A proline in a loop of the target, a bacterial DUF4242 domain-containing protein, is the landmark of this site. It belongs to a largely nonpolar patch with acidic residues nearby, and the binder facing it is a nanobody.

Target sequence: MKVFMADRNLPGITMDQLAGAQQAAIQKSQDSTEQGRPVKYLRSMYVPGDDRCMCLFEAESPDDVRRVNDEAGIPYERVVEAHDLAPRS

Starting nanobody: QLQLVETGGGLVKPGGSLRLSCVVSGFSILDLGLAWVRQAPGKELEWVSSIYAIIGLTYYEDSVKGRFTISTDNAKNTLYLQMSSLKPEDTAVYYCARQLGKPKTLSFDHWGQGTQVTVSS

Predicted structure:
């Protein structure tokens, strides 16, 4: 599977609302996987100065990620392939 | 069956107020984003406002900011648009719809039948 970024503008969102959004994304990703379209929520990076949230998912296609986010009720500007680069230890 | 039914349209004078309602059945208003869109006679569809109830965010087209308020009543599974300081250019058929993708796009999977709003002296 590939990694995709859901890139979002969430003006005025609070940390409590972000936690609720995260739980919805996790649940809908699990639902998608149980229905035969594997999606896994990985993590999010929230930048409060920009109201920007970048959420990473593993999936087979960007359409599966869009569907999960639509069903979770979480808006996004775009879903694009991304590479999650970690530093070497 | 998924249904969205708009009500509350009518004739109102400039500067007046009106509240539109959209009763939703077949799904929860907490699922997906919901939007109001409008179409004036002979014009293209225009996105007006969206609400994402699960995350508690609202979005507005610039020309209606400060005049229109989108909200929900979860117990009645109902979407509202409170319109104030109405202008003749707000005259249109107003539809409620389920929003796909980002809030300013005209990407929807289900629509209501519409309700007419006329702002005239």
């Amino acid at each position: 599977m590939k990694v995709f970024m859901a890139d979002r503008n969430l003006p005025g969102i609070t940390m409590d609302q972000l936690a609720g959004a995260q739980q919805a994304a996790i649940q809908k990703s699990q639902d998608s996987t149980e229905q035969g379209r594997p999606v896994k929520y990985l993590r999010s990076m929230y930048v409060p100065g920009d109201d920007r949230c970048m959420c990473l998912f593993e999936a087979e296609s960007p359409d599966d990620v869009r569907r999960v986010n639509d069903e979770a009720g979480i808006p996004y500007e775009r879903v694009v392939e991304a590479h999650d680069l970690a530093p070497r230890s | 069956q998924l249904q969205l039914v708009e009500t509350g349209g009518g004739l109102v004078k400039p500067g007046g107020s009106l509240r539109l309602s959209c009763v939703v059945s077949g799904f929860s208003i907490l699922d997906l984003g919901l939007a109001w869109v409008r179409q004036a006679p002979g014009k293209e569809l225009e996105w007006v406002s969206s609400i994402y109830a699960i995350i508690g965010l609202t979005y507005y087209e610039d020309s209606v900011k400060g005049r229109f308020t989108i909200s929900t009543d979860n117990a009645k599974n109902t979407l509202y648009l409170q319109m104030s300081s109405l202008k003749p250019e707000d005259t249109a058929v107003y539809y409620c719809a389920r929003q796909l993708g980002k809030p300013k796009t005209l990407s929807f999977d289900h629509w209501g039948q519409g309700t007419q709003v006329t702002v005239s002296s």

All structures and outcomes here are computed, and none is measured. Numbering runs sequentially along each chain and follows no antibody scheme. Swaps are always in the binder, and each variant is compared with the parent sequence, the best design so far.

## Variant 1

What do I54→Q and G56→T, both in CDR2, do to binding?

Prediction: Computed binding stays about level, and neither swap is kept. Binder I54 rests against target G73, whereas glutamine only grazes target A24, A72 and G73. Binder T56 gains a backbone hydrogen bond to target Q17, which may offset the lost packing.

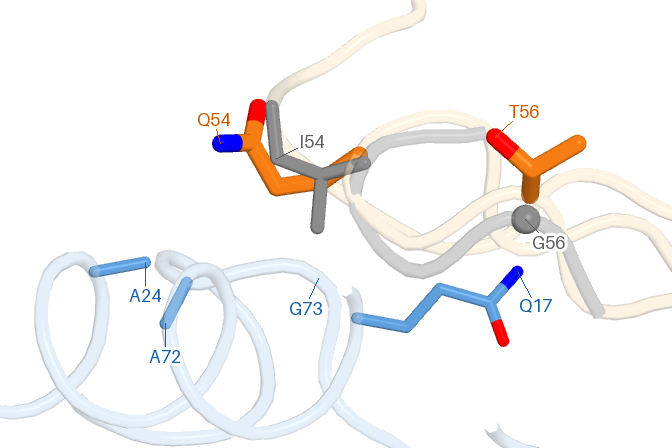
I54→Q and G56→T are shown with old side chains in gray, new ones in orange, and target Q17, A24, A72 and G73 in blue. Throughout, dashed lines are the polar contacts of just the one model drawn; a bond that most other predictions lack is treated as absent in the text.

## Variant 2

How does the complex respond to A53→P in CDR2?

Prediction: The swap is predicted to stabilize the complex and is carried forward. Neither residue makes steady contact with the target, but binder Y52 gains packing against target I74 while binder L32 loses its packing against target D70. Proline restricts the backbone, so it may favor a loop shape that seats the neighboring tyrosine.

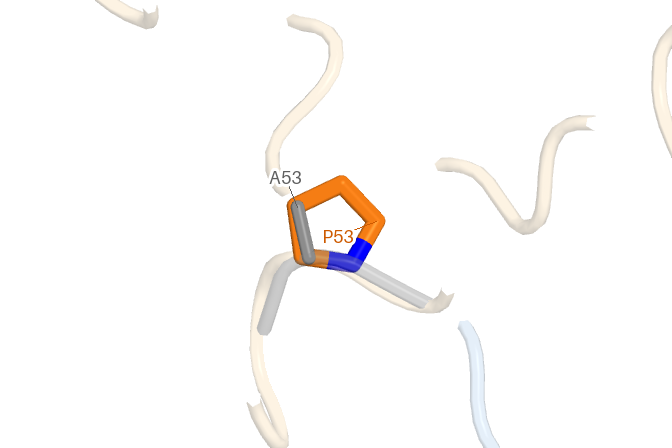
A53→P is shown with no target residue close enough to draw.

## Variant 3

What follows from shortening a CDR2 side chain with I55→V?

Prediction: This variant is predicted to bind better and becomes the parent sequence. Isoleucine lies against target A21 and P75, with a backbone hydrogen bond to target Q17. Valine instead meets target I13 and P75, and binder I54 settles onto target G20 and A21. The smaller side chain may let the loop fit the helix more closely, outweighing contacts lost by binder L57 and Y59.

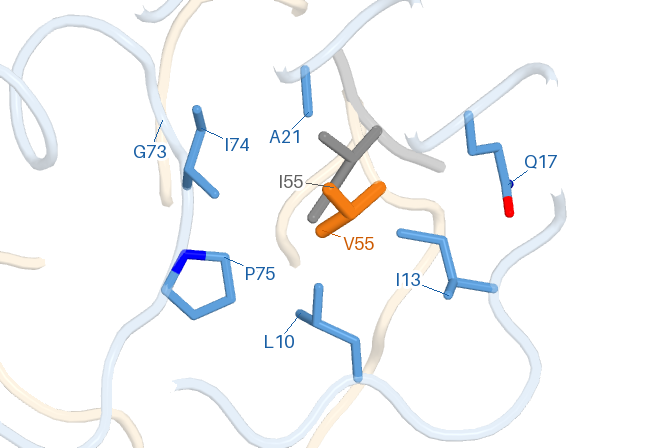
I55→V is shown among target residues including I13, Q17, A21 and P75.

## Variant 4

What is the effect of G33→D in CDR1?

Prediction: Computed binding goes down sharply, so glycine stays. Glycine only brushes target G73, and aspartate adds little beyond a glancing contact with target D70. Binder I54 also comes off target G20 and A21, although its neighbors gain contacts. Repulsion from target D70, or the loss of glycine's backbone freedom, could be responsible.

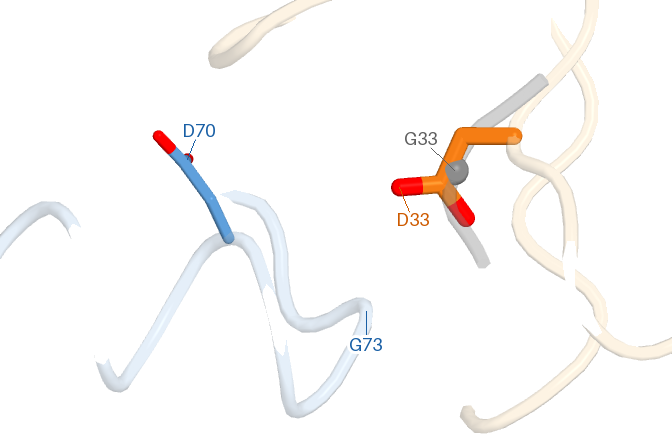
G33→D is shown beside target D70 and G73.

## Variant 5

Does D31→P in CDR1 help or hurt?

Prediction: The predicted effect is strongly negative, and the swap is dropped. Aspartate skims target residues D70 through G73, while proline brings a backbone-to-backbone hydrogen bond with target G73. Further backbone bonds form to target Q17 and Y76, though binder I54 leaves target G20. These contacts do not explain so large a decline.

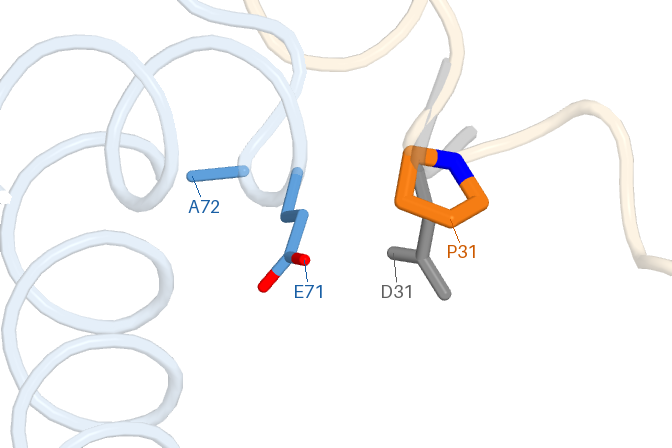
D31→P is shown near target E71 and A72.

## Variant 6

How does D31→T fare at the same position?

Prediction: It is predicted to bind about as well as the parent sequence, which stands. Threonine skims the same target residues as aspartate. The charge therefore seems dispensable, suggesting that proline's penalty here comes from its backbone constraint.

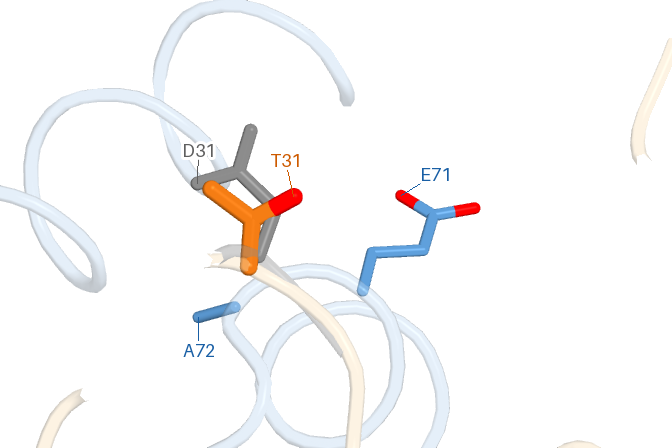
D31→T is shown near target E71 and A72.

## Variant 7

What happens when V55→N puts an amide in CDR2?

Prediction: The swap is predicted to destabilize the complex greatly, so valine remains. Valine sits against target I13 and P75, but the asparagine variant cannot be placed reliably, leaving its contacts unknown. A polar amide probably gives up water in this nonpolar spot for little return.

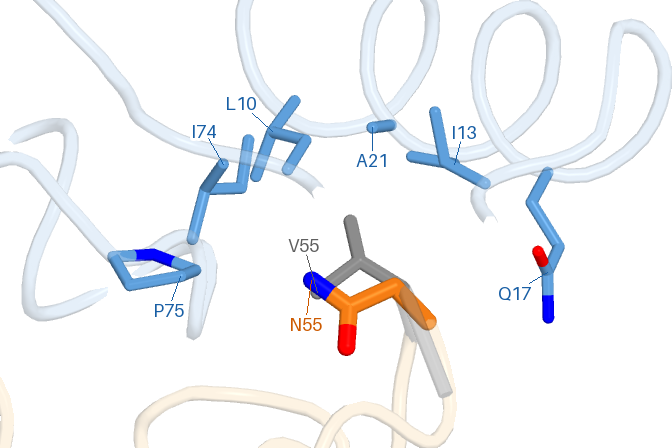
V55→N is laid onto the parent sequence's pose, near target residues including I13, Q17 and P75.

## Variant 8

How does a longer nonpolar side chain, from V55→M, compare?

Prediction: This variant is predicted to bind far worse and is set aside. Methionine keeps target I13, reaches target L10, A21 and I74, and adds a backbone hydrogen bond to target Q17. However, it gives up target P75, while binder I54 loses target A21 and binder L57 loses target P11. The extra length appears to win contacts at its neighbors' expense.

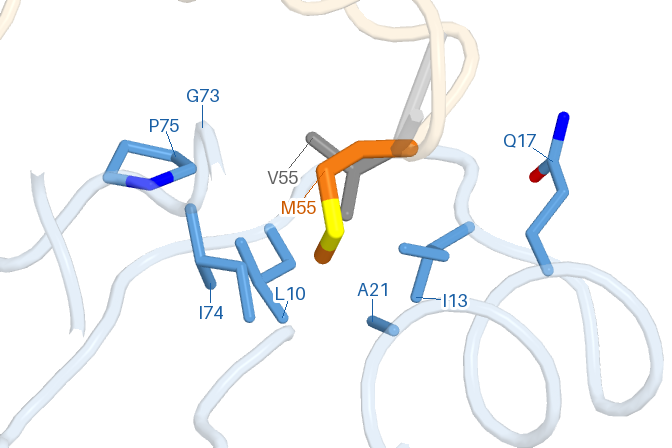
V55→M is shown among target residues including L10, I13, A21 and I74.

## Variant 9

What comes of pairing L100→H with K102→I in CDR3?

Prediction: Computed binding falls steeply, and both swaps are discarded. Histidine keeps leucine's packing against target D70 and adds a hydrogen bond to it. Isoleucine still touches target E77 but cannot form lysine's salt bridge, and binder I54 shifts from target G20 and A21 to G73. The lost charge may matter, but neither swap is tested alone.

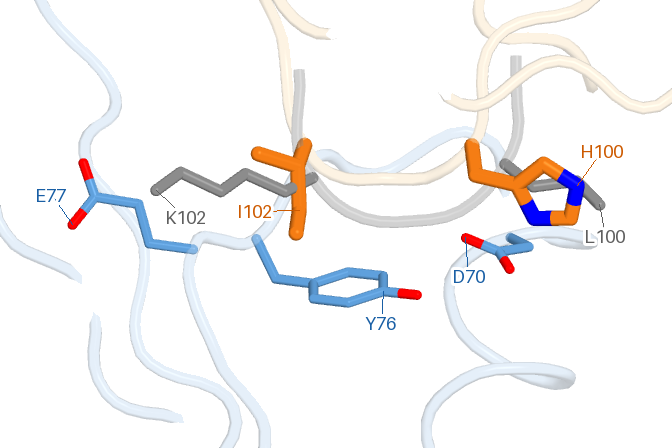
L100→H and K102→I are shown with target D70, Y76 and E77.

## Variant 10

How do the adjacent CDR3 swaps K102→Y and P103→L affect the complex?

Prediction: Together they are predicted to destabilize it severely and are not kept. Tyrosine lies against target Y76 and E77 without lysine's salt bridge. Leucine retains proline's contact with target P75 and adds a backbone hydrogen bond to target Y76. Binder I54 again leaves target G20 and A21. Lost charge, lost loop stiffness or both could contribute.

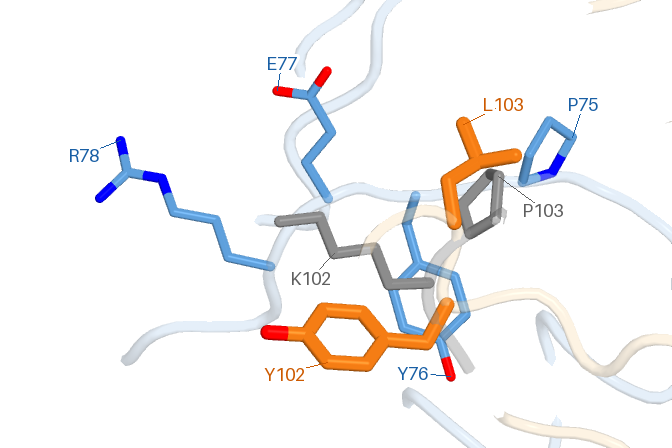
K102→Y and P103→L are shown with target P75, Y76, E77 and R78.

## Variant 11

What results from L32→F in CDR1 with P103→V in CDR3?

Prediction: The predicted effect is negative, so the parent sequence stands. Phenylalanine, like leucine, makes only glancing contact. Valine keeps proline's packing against target P75 and gains a backbone hydrogen bond to target Y76. Meanwhile, binder K102 loses its salt bridge to target E77, and binder I54 trades target G20 and A21 for G73. Either swap might drive these shifts.

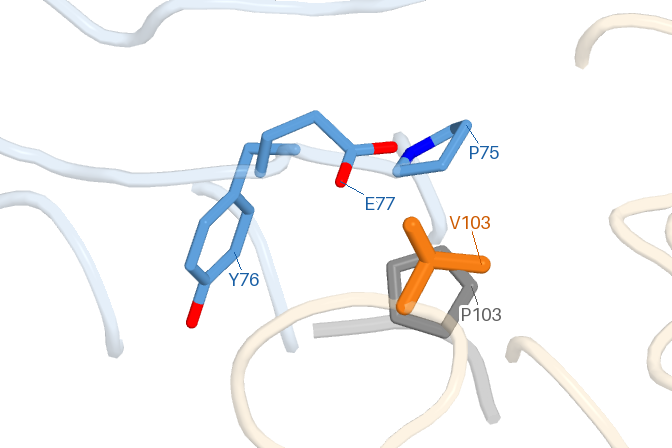
P103→V is shown with target P75, Y76 and E77.

## Variant 12

What if V55→I in CDR2 accompanies G101→D in CDR3?

Prediction: The pair is predicted to bind far worse and is dropped. In the parent sequence, binder V55 meets target I13 and P75, and the backbone of binder G101 hydrogen-bonds to target D70. The variant yields no trustworthy pose. Isoleucine is already the poorer choice in variant 3, and the new aspartate may add repulsion from target D70.

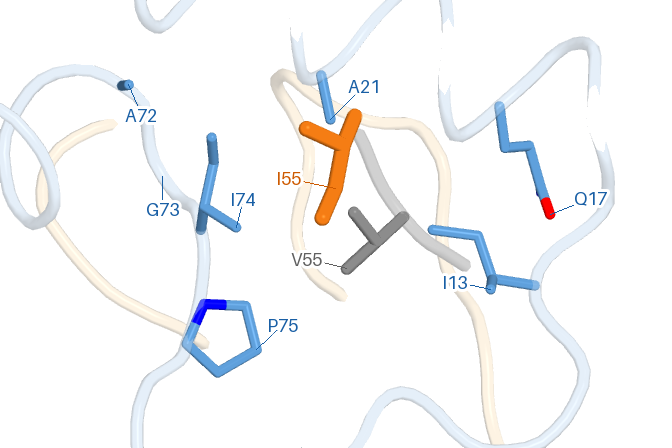
V55→I is shown with target residues including I13, A21 and P75.

## Variant 13

Does Q99→K in CDR3 change computed binding?

Prediction: Computed binding goes up, and lysine joins the parent sequence. Neither residue touches the target steadily. Binder V55 and G101 gain backbone hydrogen bonds to target Q17 and Y76, respectively, while binder K102 loses its salt bridge and binder P103 leaves target P75. Added positive charge may suit the acidic surroundings, or the loop may settle differently.

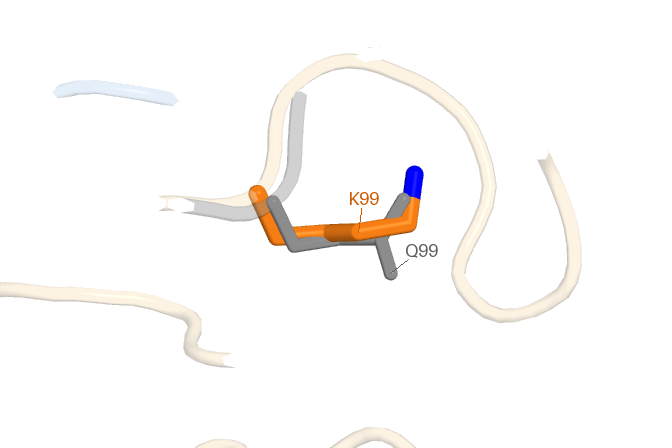
Q99→K is shown with no target residue within drawing range.

## Variant 14

What does replacing a CDR2 ring through Y59→I do?

Prediction: The predicted effect is roughly neutral, and tyrosine stays. It only brushes target N9 and P75, and isoleucine has no lasting contact. Binder V55 loses its bond to target Q17 but takes over target L10 from binder L57, which gains target P75. Position 59 seems peripheral in this pose.

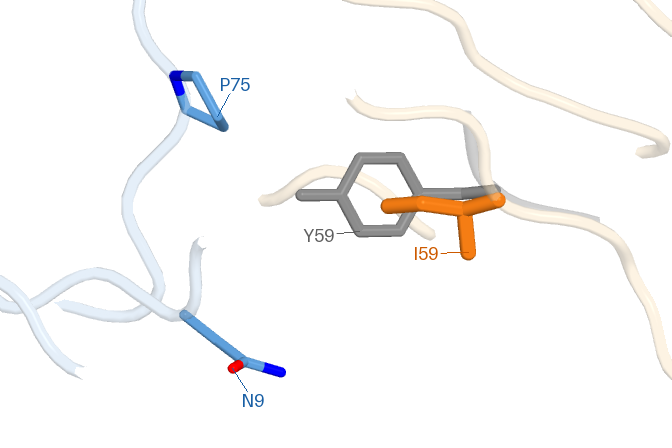
Y59→I is shown with target N9 and P75.

## Variant 15

How does K102→H in CDR3 fare on its own?

Prediction: This variant is predicted to bind worse, so lysine is retained. Both side chains lie against target E77, but binder I54 loses target G20 and A21, even as binder L32 and Y59 gain contacts. The parent sequence already lacks the salt bridge, so lysine's advantage over mostly neutral histidine may lie in longer-range attraction or flexibility.

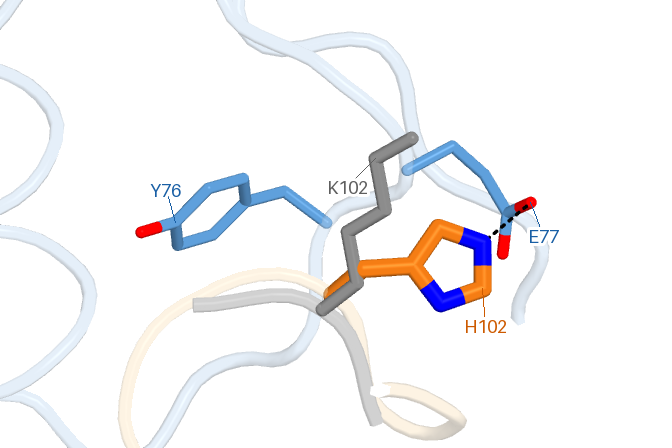
K102→H is shown beside target Y76 and E77.

## Variant 16

What is the combined effect of L30→F in CDR1 and F108→V in CDR3?

Prediction: The pair is predicted to stabilize the complex, and both swaps are carried forward. Neither position has steady target contact before or after, and binder V55 loses its backbone bond to target Q17. The contacts do not account for the gain, and neither swap can be credited alone.

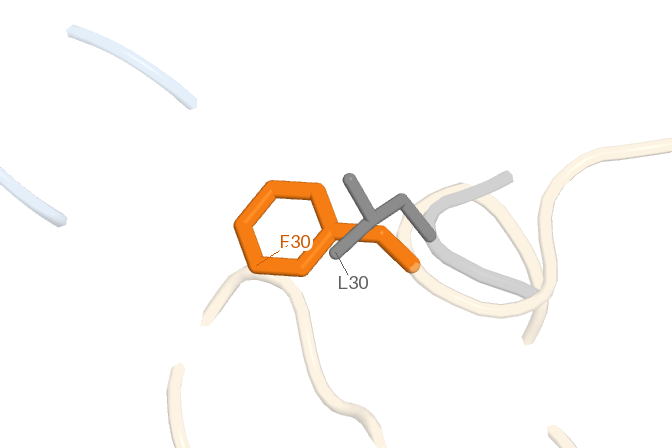
L30→F is shown with no target residue near enough to include.

## Variant 17

Where does Y52→M in CDR2 leave the design?

Prediction: Computed binding goes down, and tyrosine is kept. Its ring spans target G73, I74 and P75, whereas methionine holds only P75. Binder P103 regains target P75, apparently without making up the difference. A broad, flat ring probably covers this loop better than a flexible chain.

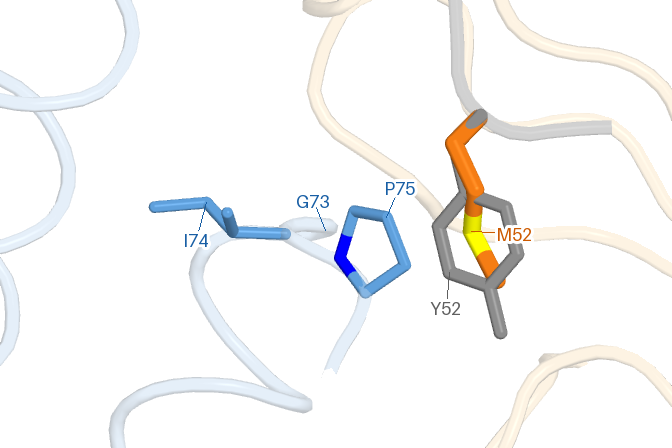
Y52→M is shown against target G73, I74 and P75.

## What the target wants

The best design is variant 16, which carries L30→F, A53→P, I55→V, Q99→K and F108→V. It is predicted to bind far better than the starting nanobody, with a confidently modelled interface.

Final sequence: QLQLVETGGGLVKPGGSLRLSCVVSGFSIFDLGLAWVRQAPGKELEWVSSIYPIVGLTYYEDSVKGRFTISTDNAKNTLYLQMSSLKPEDTAVYYCARKLGKPKTLSVDHWGQGTQVTVSS

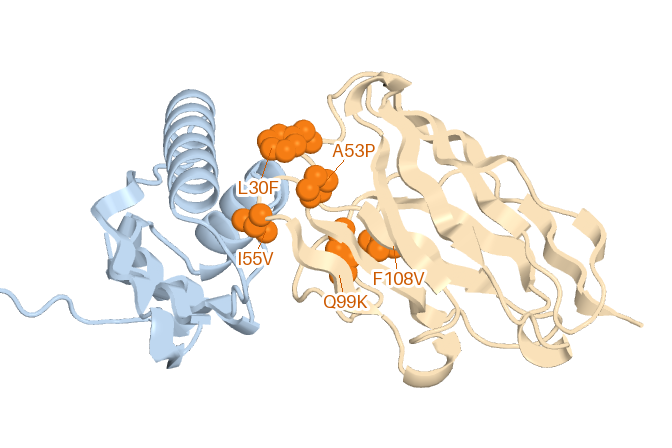
The final complex is shown with the target in pale blue, the binder in pale orange, and side chains that differ from the start as orange spheres.

The predictions favor a closely fitted, largely nonpolar CDR2. They prefer an aromatic ring at binder position 52 across target G73, I74 and P75, and a compact valine at 55 against target I13 and P75. Binder I54 covers target A21, a contact lost in many of the poorer variants, and binder L57 covers target L10 and P11.

In CDR3, the favored design sets binder L100 against target D70, bonds the backbone of binder G101 to target D70 and Y76, and keeps a lysine at 102 beside target E77. Away from direct contact, the predictions also favor binder P53, K99 and the F30 and V108 pair.

They argue against a longer or polar side chain at binder position 55, proline at 31, aspartate at 33 and possibly 101, and replacement of the lysine at 102. An added hydrogen bond is a poor guide by itself, since several variants gain one and are still predicted to bind worse.